# Refining a minibinder against a VapC family toxin

Our target is a type II toxin-antitoxin system VapC family toxin from an unclassified Brachybacterium.

Target sequence: MMDLLLDTHVIFWMMASPDELSPSTRSVLEDPSSSLWASSASAFEVSQKVRLGKWPQAAPLAWAWTERLHDYGIEDVPLTAQDMAAAGSMNWHHRDPFDRMLCAQAARRGLTLVSADEVFQEVPGLRCMTP

Starting binder sequence: SASADVDPATRRRQSEALRRLASMLYDAIRNGTGSAETILSLFDAIDRTLAARLGDERLARKLERLRQAYLAGSIDADDVREFVDEVDEALRRN

Predicted starting complex, target first:
Amino acid sequence: MMDLLLDTHVIFWMMASPDELSPSTRSVLEDPSSSLWASSASAFEVSQKVRLGKWPQAAPLAWAWTERLHDYGIEDVPLTAQDMAAAGSMNWHHRDPFDRMLCAQAARRGLTLVSADEVFQEVPGLRCMTP
Amino acid sequence: SASADVDPATRRRQSEALRRLASMLYDAIRNGTGSAETILSLFDAIDRTLAARLGDERLARKLERLRQAYLAGSIDADDVREFVDEVDEALRRN
């Protein structure tokens, strides 16, 4: 049984470009014992990038976030004050606030973060899986 | 049936997985994306998960007809959407 926190791009790839996912990632996502989670930070990131014209392809996800997650059996992870405090204070040089929020949520809940970004491998004790 | 003995958490995870896999299949067919390997893998995973969660022979036969249409190059995304809707309805009843 795997508890996976999906980064924003992995969520998008599942919906629009599933061949961007490796065979091993597809196998885990296909496994009924896997629990899939999405951060509220990803809802903000996708919505902001679509609004700014930086990611027009993700508009269907941005505009119907809750409905799309439901269709894919992905559960939302709310950002708590403790998550935000951990994200803000972690001893990590990486400055991207969305990445810090994802890292904090995954670490505090024992979730495995699924992300193509190798920077997450710099965080001691964080479980990571490459898409 | 065997599904009456499965704990609620397992049934919920199976329901979520089935919905996810069916949605991935629909989106791939509708968008014309995904390799044959990926599409056939989705069919296999849906078949296994459908059997485990619902045991619905009518839906299993409908899925097999969609697989054959895919292999023949004649699959219609509207038929896949209909299958996804029927799966979701069956999950709500069970």

Every structure here is predicted, and every verdict on binding is computed from those structures rather than measured.

## The first helix

We begin with R13H and R20M, both in the binder's first helix, and this mutant ranks far lower than the start. Originally, binder R13 rests against target M1, while binder R20 lies against target M14, L36 and Y72 and hydrogen bonds to the backbone of L29. A methionine side chain cannot donate that bond, which may matter, but the mutant has no reliable placement to inspect. The start remains our working design.

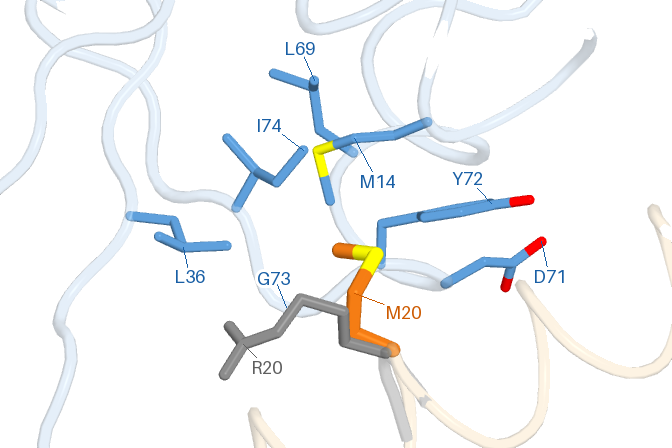
R20M overlaid on the earlier design's pose, with the old side chain gray, the new one orange, and target residues including M14, L36 and Y72 blue. These views use one predicted model apiece and draw its polar contacts as dashes; the description keeps to bonds found in a majority of the models.

Next come D27F in the first helix and T49I in the second, and the ranking is about the same. Binder D27 forms a salt bridge with target R68 and a hydrogen bond with Y72. Phenylalanine instead leans against both, perhaps trading polar contacts for comparable packing. Binder I49 only grazes the target, as threonine does, and binder T33 gains a hydrogen bond to the backbone of target A16. We keep neither replacement.

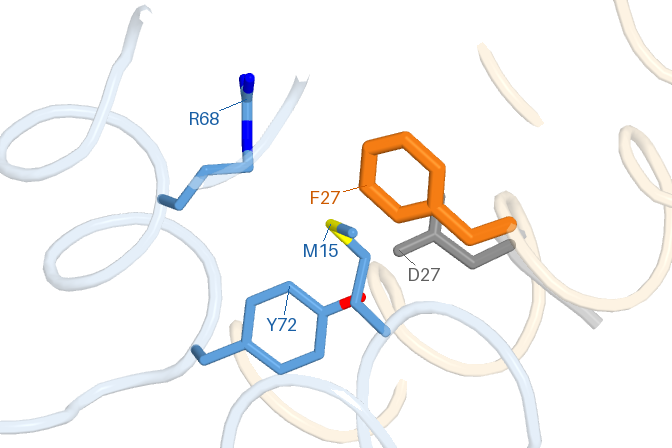
D27F with target M15, R68 and Y72.

With V6A in the opening loop and R13K in the first helix, we get a far better predicted binder. Position 6 makes no lasting target contact either way. At 13, lysine exchanges arginine's contact with target M1 for a hydrogen bond to target S35. That bond is a plausible reason, though neither replacement is tested alone. Both enter the working design.

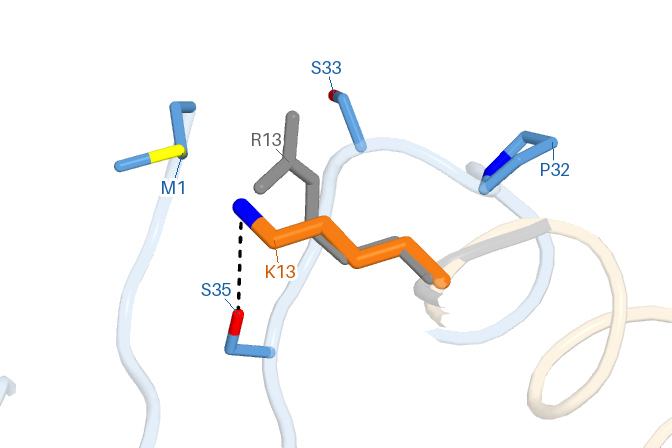
R13K with target M1, P32, S33 and S35.

Now take K13Q with R20A, a mutant that ranks far lower. In the working design, binder K13 bonds to target S35, and binder R20 bonds to the target backbone at L29, D71 and Y72. Alanine has neither arginine's reach nor its side-chain donors. This complex cannot be modelled with confidence, however, so blaming position 20 is an inference. We discard the pair.

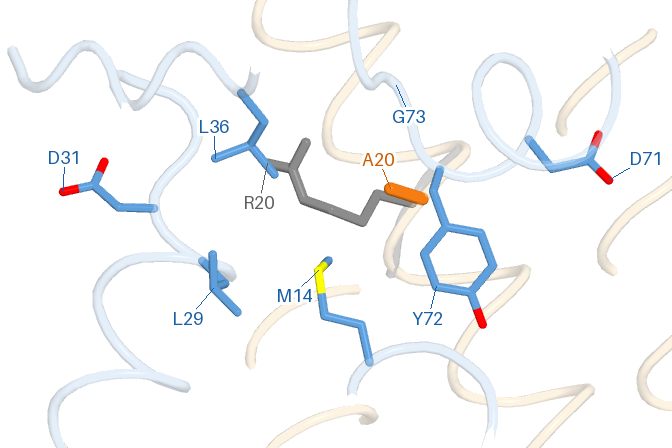
R20A overlaid on the earlier pose, near target M14, L29, L36 and Y72.

L21Q, alone in the first helix, ranks higher. Leucine sits against target E30, whereas glutamine hydrogen bonds to that residue's backbone, so an amide seems better suited to this polar spot. Elsewhere, binder R20 gains a bond to the backbone of target G73, and binder T38 gains packing and a hydrogen bond with target R26. We carry Q21 forward.

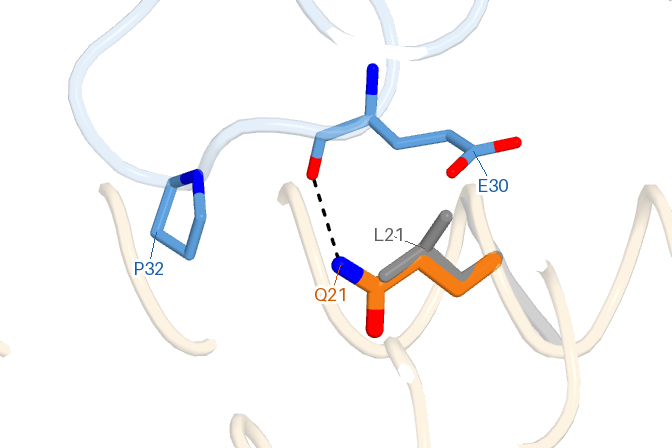
L21Q beside target E30 and P32.

Pairing K13Y with R20N gives a far poorer predicted binder. It removes the lysine that bonds to target S33 and S35, and the arginine that bonds to the backbone of target L29, Y72 and G73. Asparagine can donate hydrogen bonds but is probably too short to span that site. The new contacts are uncertain, and the working design stands.

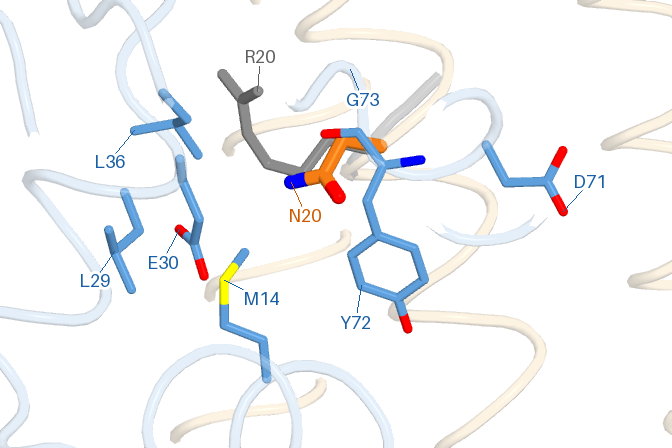
R20N overlaid on the earlier pose, near target L29, Y72 and G73.

## Charged side chains along the helices

The mutant carrying E16K in the first helix and R48K in the second ranks higher. Binder E16 holds its negative charge near target E75, which is also negative. Lysine preserves the packing against target G73 and turns that likely repulsion into a salt bridge. Position 48 has no persistent target contact before or after, so the charge reversal is the likelier cause. Both replacements join the working design.

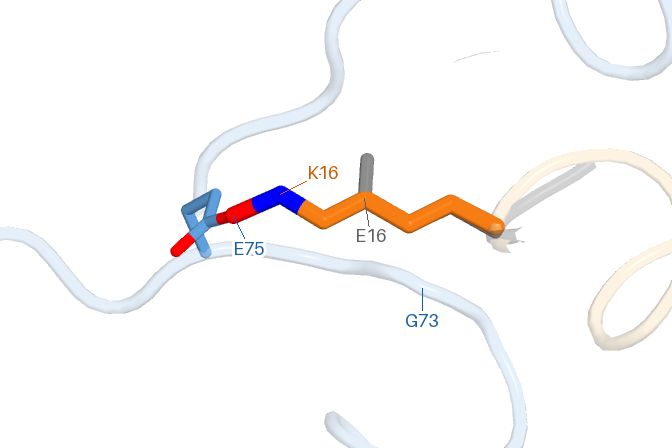
E16K with target G73 and E75.

When we combine R19K in the first helix with L42R in the second, the design ranks lower. Binder position 19 touches target H70 with either side chain. At 42, packing against target E30 becomes a salt bridge, and binder Q21 and M24 also settle against E30. These contacts do not explain the decline, and we drop both replacements.

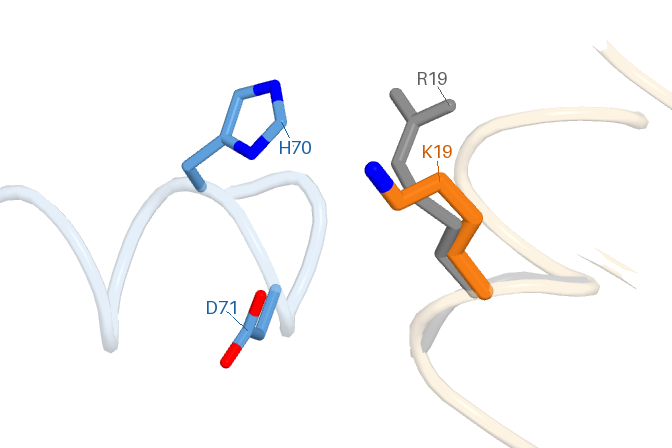
R19K beside target H70 and D71.

R12L with R20K, both in the first helix, ranks far lower. Neither side chain at 12 engages the target consistently in this background. Lysine at 20 keeps the positive charge and the bond to target L29, but loses the packing with M14 and L36 and the backbone bonds to Y72 and G73. Binder K16 also slips off target G73. Charge alone thus seems insufficient: arginine's broad, flat end can serve several backbone oxygens at once. We keep the working design.

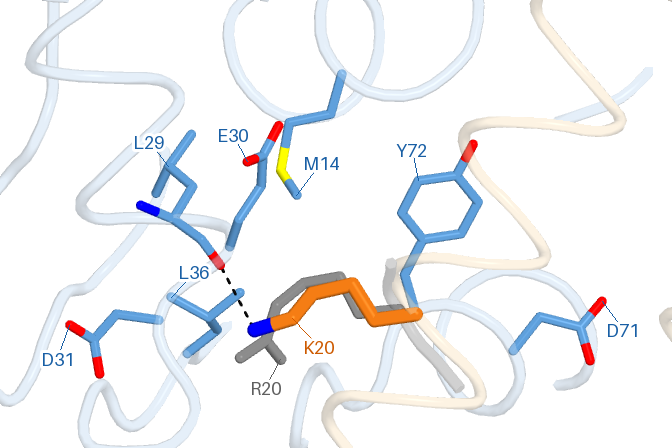
R20K among target M14, L29, E30, L36 and Y72.

A far poorer predicted binder comes from K16A with D27T. Alanine at 16 still touches target G73, and threonine at 27 still bonds to target Y72, but the salt bridges to target E75 and R68 are gone. Their loss probably matters, though we cannot divide the cost between them. Neither replacement stays.

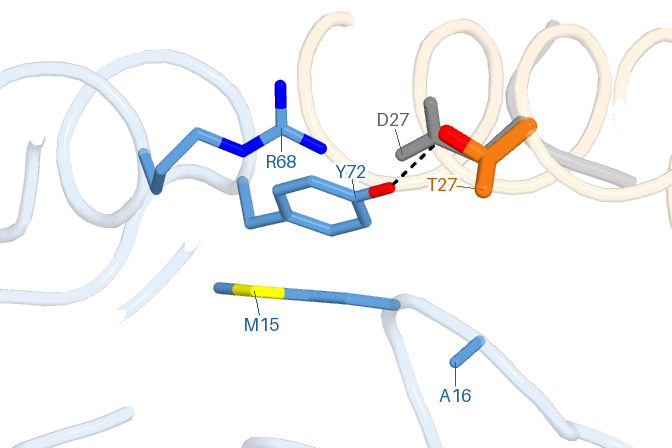
D27T with target M15, A16, R68 and Y72.

R93A, in the binder's fourth helix, leaves the ranking essentially unchanged. Neither side chain holds a contact with the target, so the interface presumably has little to gain or lose. We retain R93.

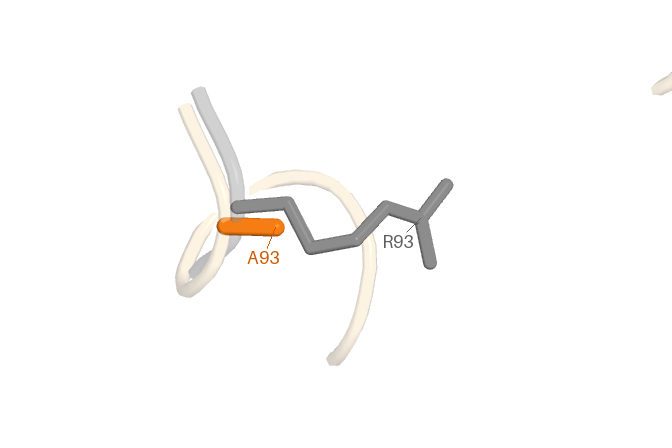
R93A, with no target residue near enough to draw.

## The first two helices and their connecting loop

In the second helix, T38Y with T49G ranks lower. Binder T38 hydrogen bonds to target D19 and R26. Tyrosine keeps the packing against target P18 and R26 but makes neither bond, and binder S35 also loses a bond to D19. Glycine at 49 gives up only a faint touch on target P32. The bulky ring plausibly disrupts a compact polar network, and we set the mutant aside.

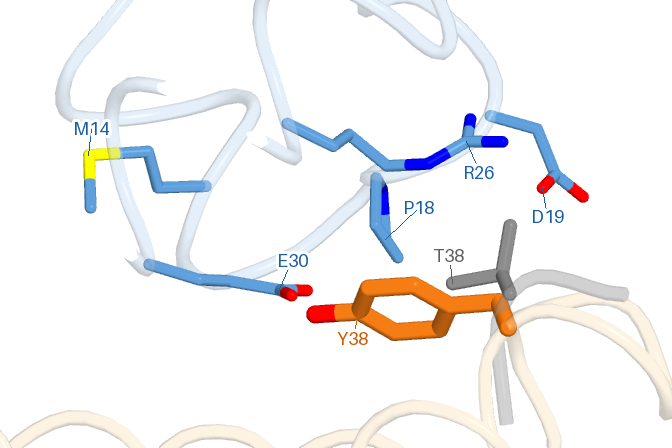
T38Y near target P18, D19 and R26.

Back in the first helix, K16A plus R20A ranks far lower. These replacements strip away both the charge that pairs with target E75 and the side chain that reaches target M14, L36 and Y72. No dependable binding arrangement emerges, which is consistent with losing important anchors. The working design is unchanged.

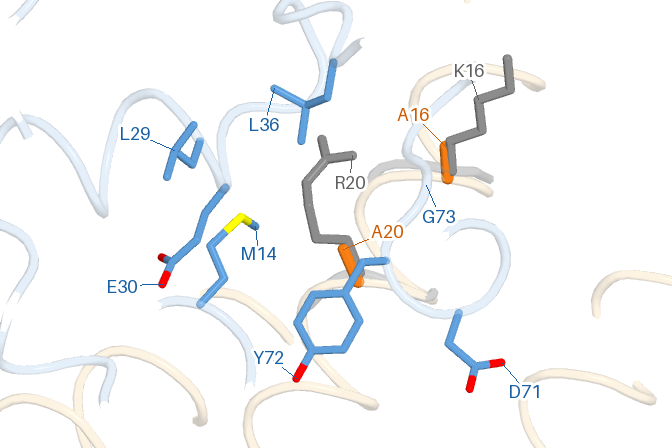
R20A and K16A, with target residues including M14, L36, Y72 and G73.

Put D27N in the first helix together with G34E in the following loop, and we have a far poorer predicted binder. Asparagine keeps the hydrogen bond to target Y72 but loses the salt bridge to R68. Where glycine merely brushes target P18 and D19, glutamate presses against both and S17, bonding to the D19 backbone but bringing two negative charges together. Binder S23 also loses its packing with target D71. The missing bridge, the repulsion or both could be responsible, and we adopt neither replacement.

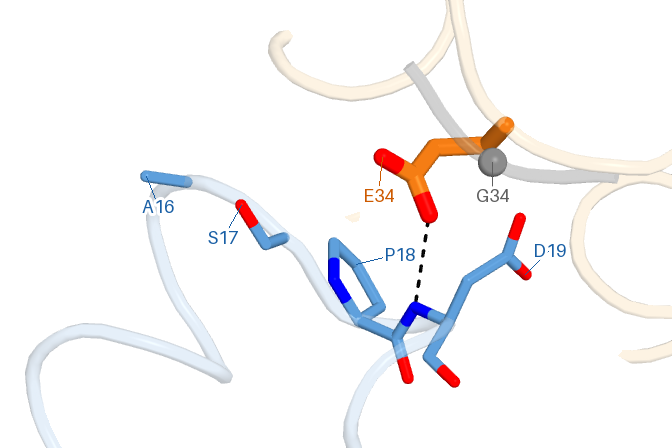
G34E beside target A16, S17, P18 and D19.

K13R with K16M, in the first helix, ranks far lower. In the working design, these lysines bond to the backbone of target S33 and pair with target E75, respectively. Methionine cannot form a salt bridge, and arginine undoes part of an earlier favorable pair. Both may contribute, but the mutant's placement is too uncertain to tell. The lysines stay.

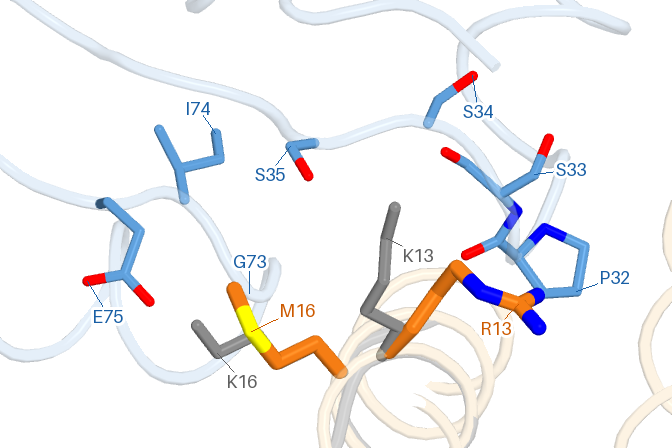
K16M and K13R overlaid on the earlier pose, near target S33, S35, G73 and E75.

R30G, at the end of the first helix, ranks about level with the working design. It removes a positive charge near target R68, and glycine makes no regular contact in its place. That apparent repulsion seems to cost little, and we keep R30.

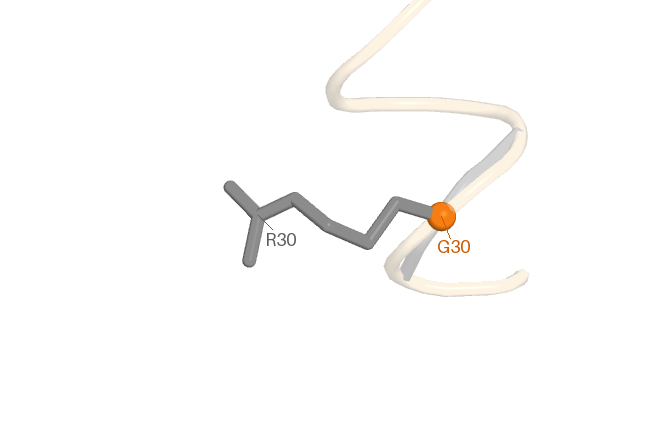
R30G, with no target residue within drawing range.

## The whole interface

The best design overall carries V6A, R13K, E16K, L21Q and R48K. It is a far better predicted binder than the start, and its interface is modelled with confidence.

Final binder sequence: SASADADPATRRKQSKALRRQASMLYDAIRNGTGSAETILSLFDAIDKTLAARLGDERLARKLERLRQAYLAGSIDADDVREFVDEVDEALRRN

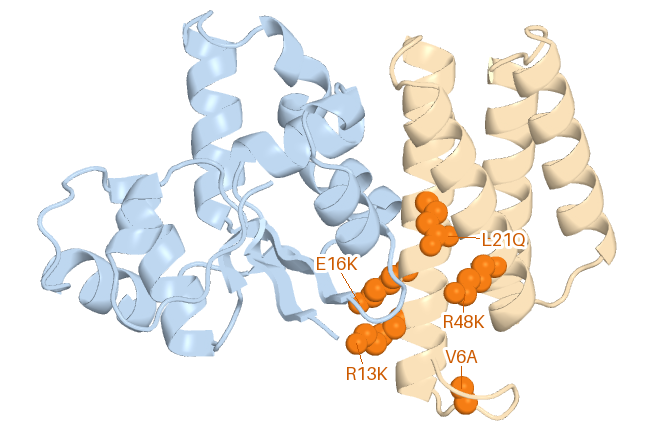
The final complex, with the target pale blue, the binder pale orange, and side chains that differ from the start as orange spheres.

So what does this target want? The predictions favor a first helix anchored by arginine at binder position 20, lying against target M14, L36 and Y72 and bonding to the nearby backbone. Every mutant that replaces it ranks far lower, even with lysine, although each also carries a second replacement.

Around that anchor, they favor lysine at 13 for hydrogen bonding near target S33, lysine at 16 opposite target E75, and glutamine at 21 for the backbone of target E30. Of these, only the glutamine's benefit is isolated. At binder position 27, aspartate suits target R68 and Y72. The mutant with phenylalanine there holds level, while those with small neutral polar residues rank far lower. Near target D19 and R26, the predictions favor keeping the small hydroxyl side chains of binder S35 and T38.

They argue against shortening R20, removing the positive charge at 16 or adding bulk at 38, and probably against placing acids beside target E75 or D19. Charge matching is only a guide, though: the mutant that gains a salt bridge to target E30 ranks lower, and removing the charge at binder position 30 brings no clear predicted gain.